User: How can a small protein grip a site that combines a strand's exposed backbone, hydrophobic patches and scattered charges? The target is a thioesterase superfamily protein from Bacteroidales.

Target sequence: MKQPIKYQYGLTLKVRDYECDLQGVVNNSNYQCYMEHTRHEFWLALGDSFAEMHEEGLDLFVYKVSITYHRSLRSGDTFHTALRARREGAKLIFDQVIVRSDGVKCASGVIEAVAVQNGRTTRGECFDGIMARAEAYSESHPYDLTIL

Starting minibinder: GPEEEFIVLEGSDGSEVYVSLEKGEVKGILAYEDGRYVFRKPTKRELEDALRESRKLERAINEDDEAWREMKRELQRAMRIVEREIERMQ

Structure prediction before any mutation:
């Protein structure tokens, strides 16, 4: 049984003209850019714990991004871009969604990341701490995409 | 709606290069240019660089875990697609 995703973090952004084709429709490649920006801001929001891992030679590597397109974003649209982190074996997975301000889902994504420690891939135990910090952040900064 | 997959590769300058793959074909790359990401056709050199860096990652993969073996298989598939595109550019 498939459970609804509870998103942990999100941003509200506005489409810019240079992100669009001549008909004012957002080029599909820009959905990846929106999703990457959201992950970057999330990492910053989690703070010094991420920085400490980096200093210890631990890096996260996004190796695969899968995006499903639904409805188009257009020039001038305001939209929400949200994510939820989960573990899958040795991977950290971001489930991401882009929703237009009127509630219409425009894109969804699954982003797969792995951990590299001292030039070698790991089994992902480092992600347990990240997951705990993400959950704590979400509890102290509730995000509810359904009430936008 | 249509689905699209991107394999993240490292460019020769250390930047991330997202190679867009659809139906087993290279559709383009997402490159950072002039302060923003743009989608465009890759050069042969860009694909060759991405392939070289992907081989380094492939060699670094620890095969002790099924998730890593799966990642290696996916990377190898993507690399074969890129190799075919490079051959077509000759």
């Amino acid at each position: 049984m498939k459970q609804p995703i509870k998103y942990q973090y999100g941003l509200t952004l506005k489409v810019r003209d240079y992100e669009c084709d001549l008909q004012g429709v957002v080029n599909n490649s820009n959905y990846q850019c929106y999703m990457e920006h959201t992950r970057h801001e999330f990492w910053l929001a989690l703070g010094d714990s991420f920085a400490e891992m980096h200093e210890e030679g631990l890096d996260l590597f996004v190796y695969k991004v899968s995006i499903t397109y639904h409805r188009s974003l257009r020039s001038g649209d305001t939209f929400h871009t949200a994510l939820r982190a989960r573990r899958e074996g040795a991977k950290l997975i971001f489930d991401q969604v882009i929703v237009r301000s009127d509630g219409v889902k425009c894109a969804s994504g699954v982003i797969e990341a792995v951990a590299v420690q001292n030039g070698r891939t790991t089994r992902g135990e480092c992600f347990d701490g990240i997951m705990a910090r993400a959950e704590a952040y979400s509890e102290s900064h509730p995000y509810d995409l359904t009430i936008l | 709606g249509p689905e699209e997959e991107f394999i993240v590769l490292e460019g020769s300058d250390g930047s991330e290069v997202y190679v867009s793959l659809e139906k087993g074909e290279v559709k383009g790359i997402l490159a950072y240019e002039d302060g923003r990401y743009v989608f465009r056709k890759p050069t042969k050199r860009e694909l060759e660089d991405a392939l070289r860096e992907s081989r380094k990652l492939e060699r670094a993969i620890n095969e002790d875990d099924e998730a890593w073996r799966e990642m290696k298989r996916e990377l190898q598939r993507a690399m074969r697609i890129v190799e075919r595109e490079i051959e077509r550019m000759q």

Expert: The binder's first strand pairs with a target strand, its sheet lies against target helices, and its own helices cover hydrophobic side chains. All structures and effects on binding here come from computation, not experiment.

User: What does I7W do?

Expert: Binder I7, in the first strand, only grazes target Y63. Predicted binding is unchanged, so isoleucine stays. Tryptophan rests against target Y63 and K64, but that extra contact brings no evident benefit.

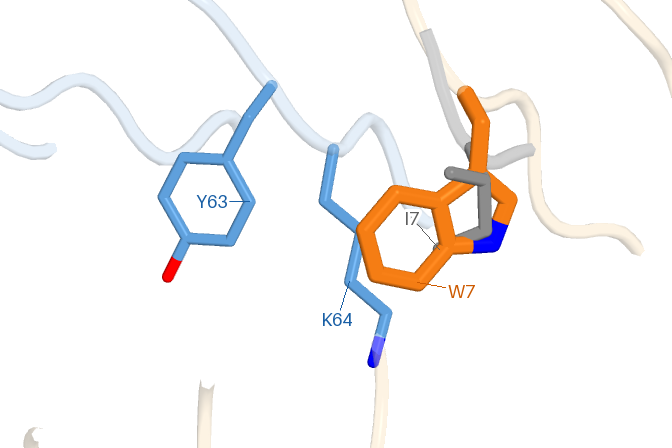
I7W beside target Y63 and K64, with the old side chain gray, the new one orange and target residues blue. Each close-up shows one of several predicted models, with close polar atoms joined by dashes; the text follows the consensus of the predictions, so the two can differ.

User: And Y18M in the binder's second strand?

Expert: The tyrosine lies against target E36 and hydrogen-bonds to it. This variant ranks better and becomes the working design. Methionine only brushes target E36, R39, V62 and V65, so the contacts do not explain the gain. A flexible chain may simply fit more easily than a rigid ring.

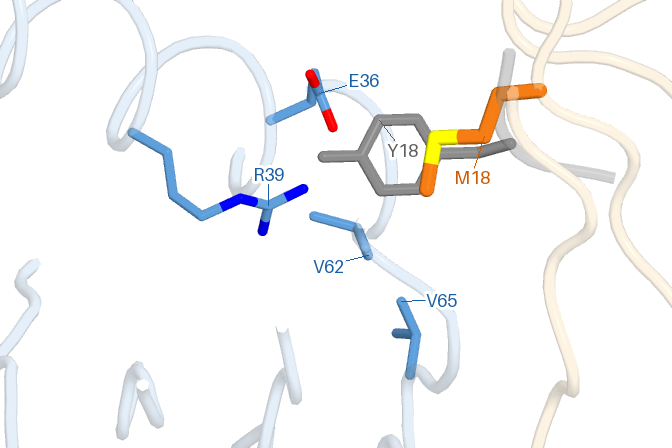
Y18M near target E36, R39, V62 and V65, with the old binder overlaid on the new pose.

User: What about N62H with W68F?

Expert: Binder loop residue N62 has a backbone hydrogen bond to target T121, while W68 in the second helix touches target A90, V114 and T121. Predicted affinity is similar, and neither is kept. Histidine hydrogen-bonds to target R120, and phenylalanine retains tryptophan's partners. Two backbone bonds between the paired strands disappear, perhaps offsetting any benefit.

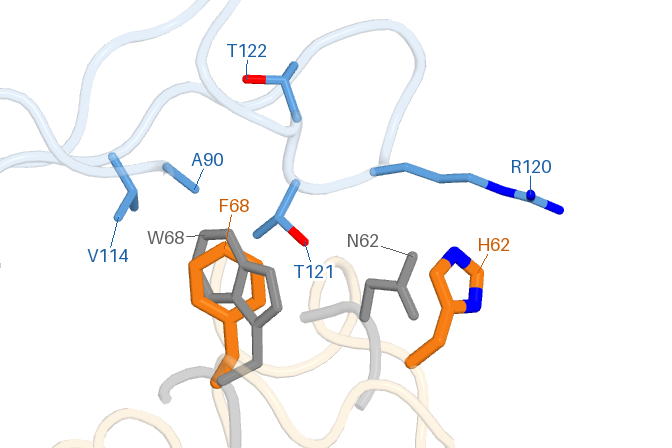
N62H and W68F with target A90, V114, R120, T121 and T122.

User: How do E4P and R36E fare?

Expert: Binder E4 pairs its backbone with target I67 and touches target Y69; R36, in the binder's fourth strand, contacts target Y18. The pair is predicted to be harmless but is not adopted. The new glutamate forms a salt bridge with target R16, while proline, lacking an amide hydrogen, loses the backbone bond. These effects may cancel.

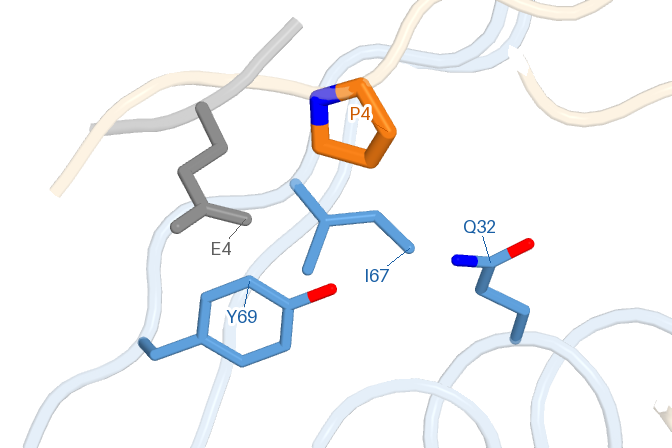
E4P near target Q32, I67 and Y69, with the old binder overlaid on the new pose.

User: What happens with G1L and F39I?

Expert: The binder's terminal G1 skims target T68, Y69 and H70, and its fourth-strand F39 meets target S29. Predicted binding is reduced, so both are dropped. Leucine grazes target Y69 and isoleucine still meets S29, but the binder shifts, losing a salt bridge to target K64 and a hydrogen bond to Q32. Either substitution could cause that movement.

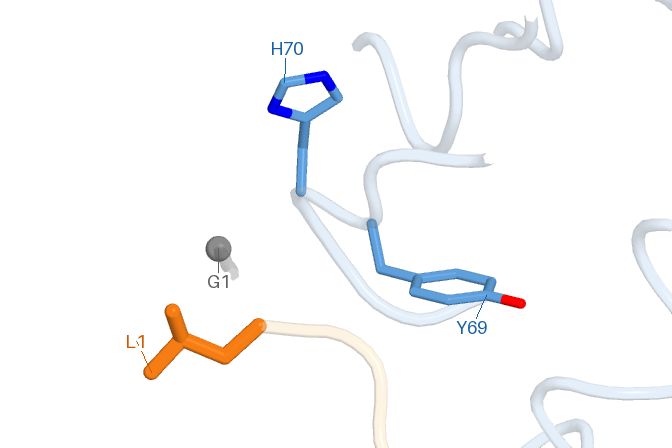
G1L with target Y69 and H70.

User: And V8I together with S20L?

Expert: First-strand V8 sits against target V65, and second-strand S20 hydrogen-bonds to target Q32. The variant ranks about the same and is set aside. Isoleucine additionally reaches target V62, while leucine replaces the hydrogen bond with packing, possibly an even trade.

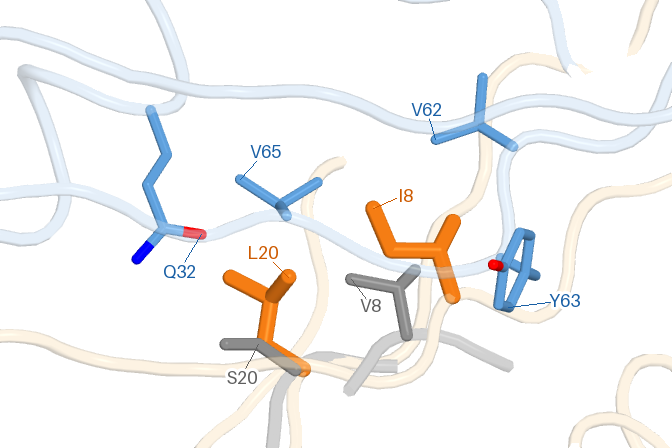
V8I and S20L with target Q32, V62, Y63 and V65.

User: What do L57F and M71E do in the binder's helices?

Expert: L57 touches target F61, and M71 lies against target Y63 and V114. The predicted loss is large, and both are discarded. No reliable bound arrangement emerges, so new contacts are unknown. Burying glutamate's charge against hydrophobic groups is a plausible cause, as is crowding by phenylalanine.

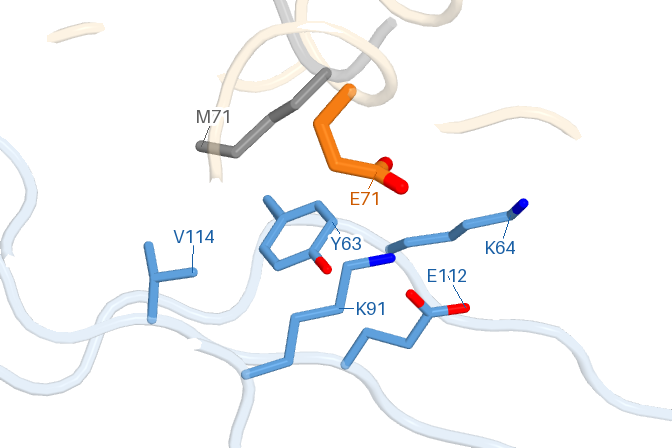
M71E with target Y63, K64, K91, E112 and V114.

User: How about I7F with F39R?

Expert: Binder I7 lightly touches target Y63, and binder F39 rests on target S29. Predicted binding holds steady, and the working design stays. The new phenylalanine meets target K64, while arginine only skims target N28, S29 and Y69. Packing elsewhere is both gained and lost, apparently in balance.

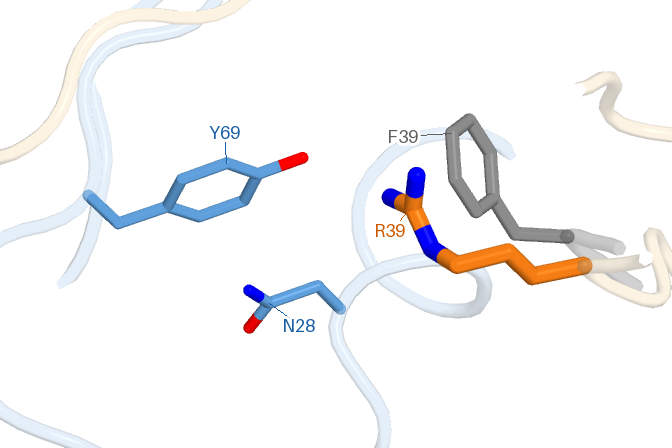
F39R near target N28 and Y69, with the old binder overlaid on the new pose.

User: What if S20F accompanies R36E?

Expert: Binder S20 hydrogen-bonds to target Q32, and binder R36 leans on target Y18. The predicted gain is large, and both enter the working design. F20 spans target Q32 and V65, while binder E36 forms a salt bridge with target R16 and a hydrogen bond with target Y18. The first strand also gains packing against target F61, Y63 and K64, though its salt bridge to K64 goes.

A ring filling the space between target helix and strand, plus an acid facing arginine, could explain the result. Neither substitution appears alone, so the credit stays shared.

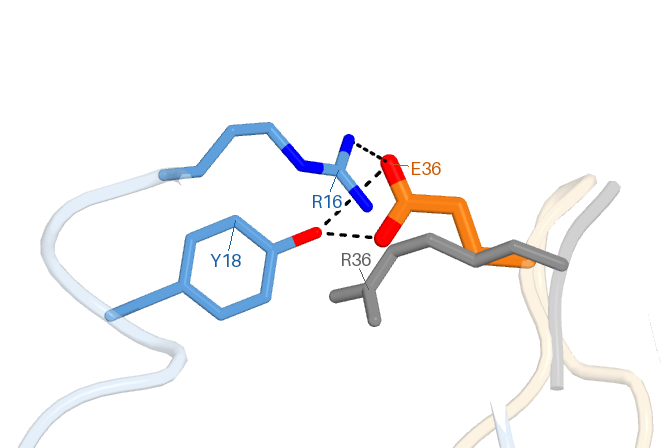
R36E with target R16 and Y18.

User: What comes of I7E and F39H?

Expert: Binder I7 now lies against target K64, with F39 still on target S29. This variant ranks worse and is dropped. Glutamate makes no salt bridge with that lysine and merely grazes target Y63, while histidine keeps the serine contact. Both positions become more polar, which may weaken hydrophobic packing.

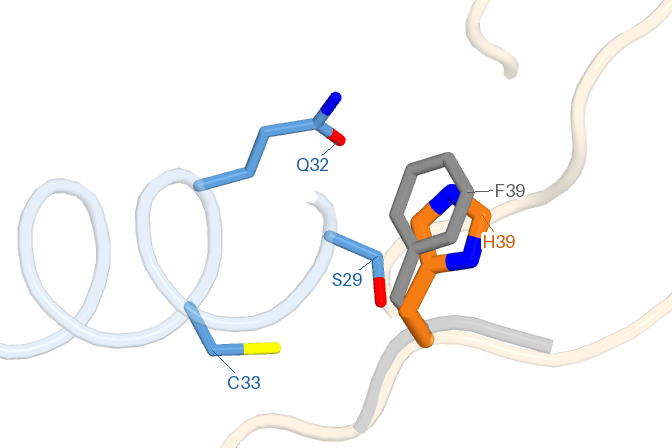
F39H with target S29, Q32 and C33.

User: And E4I with F39W?

Expert: Binder E4 pairs with target I67 and hydrogen-bonds to target Y69; binder F39 touches target S29. Predicted affinity is unchanged, and neither carries forward. Isoleucine preserves the I67 backbone bond, and tryptophan adds contact with target Q32, perhaps compensating for two lost hydrogen bonds to target Y69.

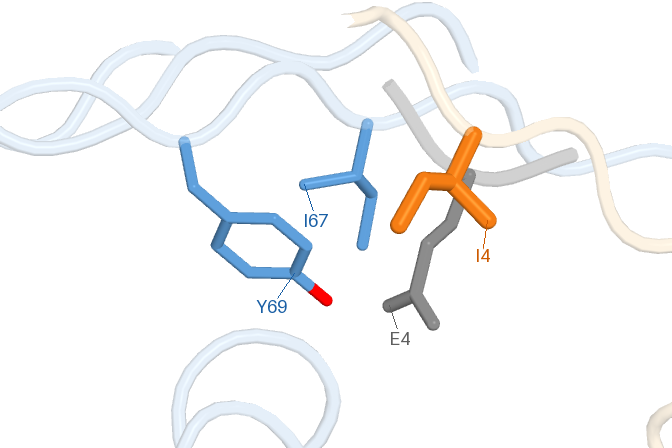
E4I with target I67 and Y69.

User: What about V8W with F20S?

Expert: Binder V8 contacts target V62, Y63 and V65 and pairs with Y63's backbone; F20 covers target Q32 and V65. The combination is predicted to be harmful and is rejected. Tryptophan touches target E36, V62 and V65 but loses the pairing, and serine finds no lasting partner. Excess bulk at one position or a gap at the other could be responsible.

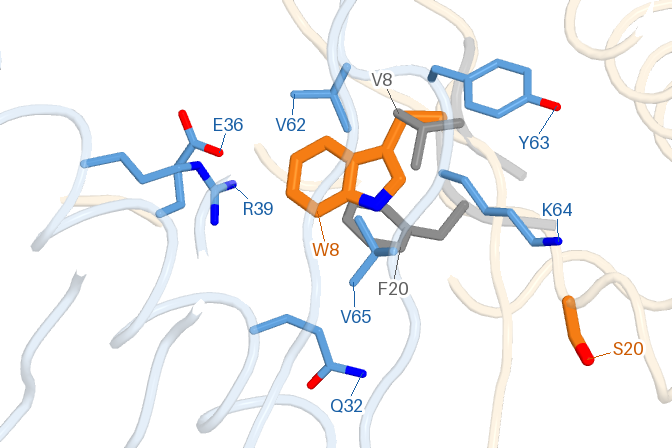
V8W and F20S with target Q32, E36, R39, V62, Y63, K64 and V65.

User: What does E5D do?

Expert: First-strand E5 lies along target K64. Predicted affinity is far lower, so glutamate stays. Aspartate hydrogen-bonds to target Q32 and pairs with target V65, previously the partner of binder F6, while backbone bonds to target I67 and Y69 vanish. The strand seems to slip out of register, possibly because aspartate is shorter and less suited to strands.

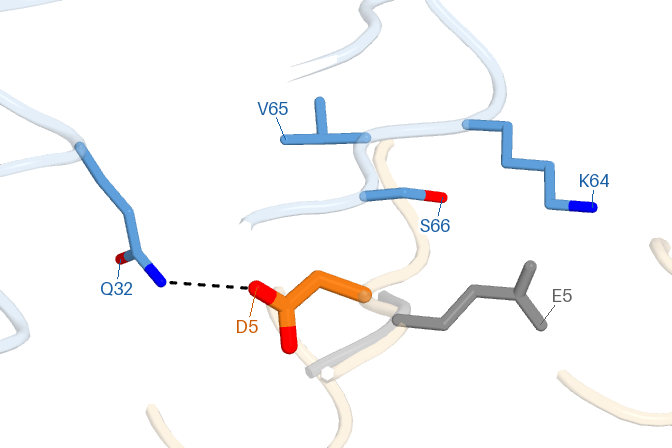
E5D with target Q32, K64, V65 and S66.

User: How do E3I and E4F fare in that strand?

Expert: Binder E3 touches target T68, and E4 bonds to target I67 and Y69. The variant ranks far worse and is discarded. Both new residues make only glancing contacts, and backbone bonds to target V65, I67 and Y69 are lost. Since E4I was tolerated alongside F39W, losing that position's charge seems an insufficient explanation; the new side chains may disfavor the strand's alignment.

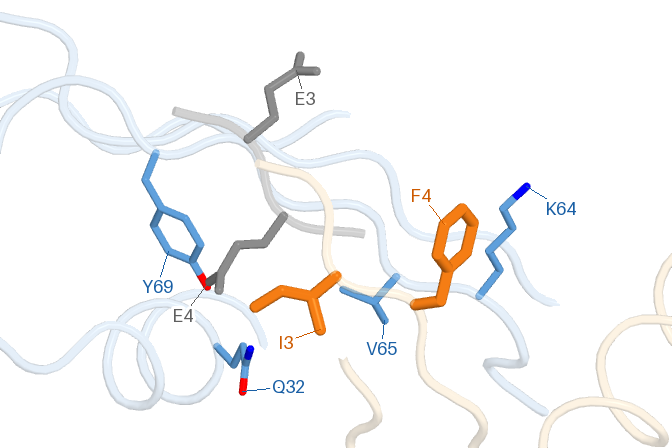
E3I and E4F near target Q32, K64, V65 and Y69, with the old binder overlaid on the new pose.

User: And E16I with L57M?

Expert: Binder loop residue E16 has no stable target partner, while L57 rests on target F61. The result is a predicted loss, and neither is retained. Isoleucine finds no partner either, and methionine touches target F61 and V116. Elsewhere, some sheet packing disappears and binder E70 approaches target E112. Repulsion may contribute, but the local contacts do not explain the loss.

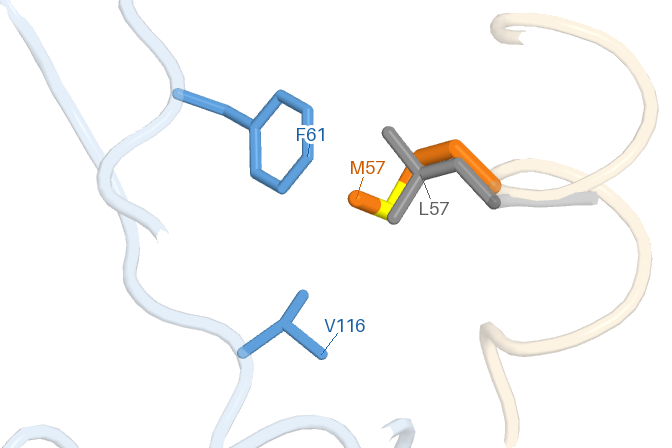
L57M with target F61 and V116.

User: What happens with P2R and E53N?

Expert: Binder P2 pairs its backbone with target Y69, and E53, in the first helix, makes no consistent target contact. Predicted binding is improved, and both join the working design. Arginine keeps the pairing, and asparagine just brushes target F61. With some contacts lost elsewhere, the reason for the gain is unclear.

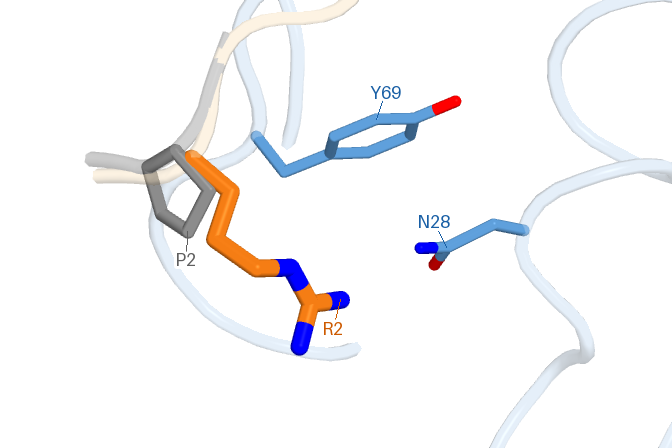
P2R with target N28 and Y69.

User: Which design ranks best overall?

Expert: The one carrying P2R, Y18M, S20F, R36E and E53N. It ranks far better than the start, with a confidently modelled interface.

Final sequence: GREEEFIVLEGSDGSEVMVFLEKGEVKGILAYEDGEYVFRKPTKRELEDALRNSRKLERAINEDDEAWREMKRELQRAMRIVEREIERMQ

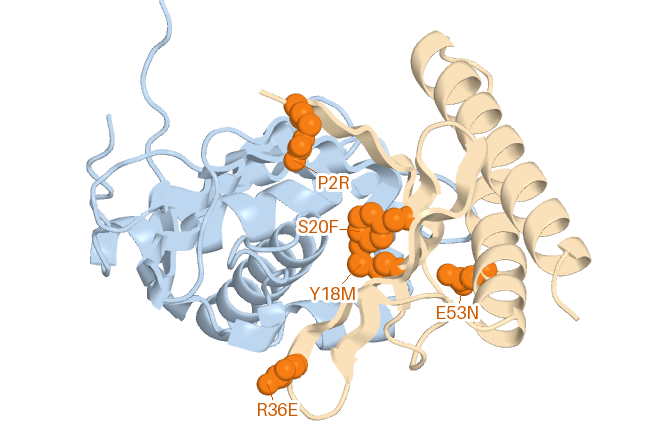
The final complex, with the target pale blue, the binder pale orange and side chains that differ from the start as orange spheres.

User: What does this target want from a binder?

Expert: The predictions favor a strand held in register, with binder positions 2, 4, 6 and 8 pairing with target Y69, I67, V65 and Y63. Around it, they favor a compact hydrophobic residue at binder position 8, methionine over tyrosine at 18, and an aromatic ring at 20 combined with an acid at 36 facing target R16. Hydrophobic binder residues 57, 68 and 71 cover target F61, Y63, A90 and V114. Extra bulk at binder positions 7 and 39 shows no predicted advantage.

The clearest single substitution to avoid is E5D. E3I with E4F, and L57F with M71E, also bring large predicted losses, though only as pairs can they be blamed. Overall, preserving strand pairing and hydrophobic cover appears to matter more than simply adding contacts.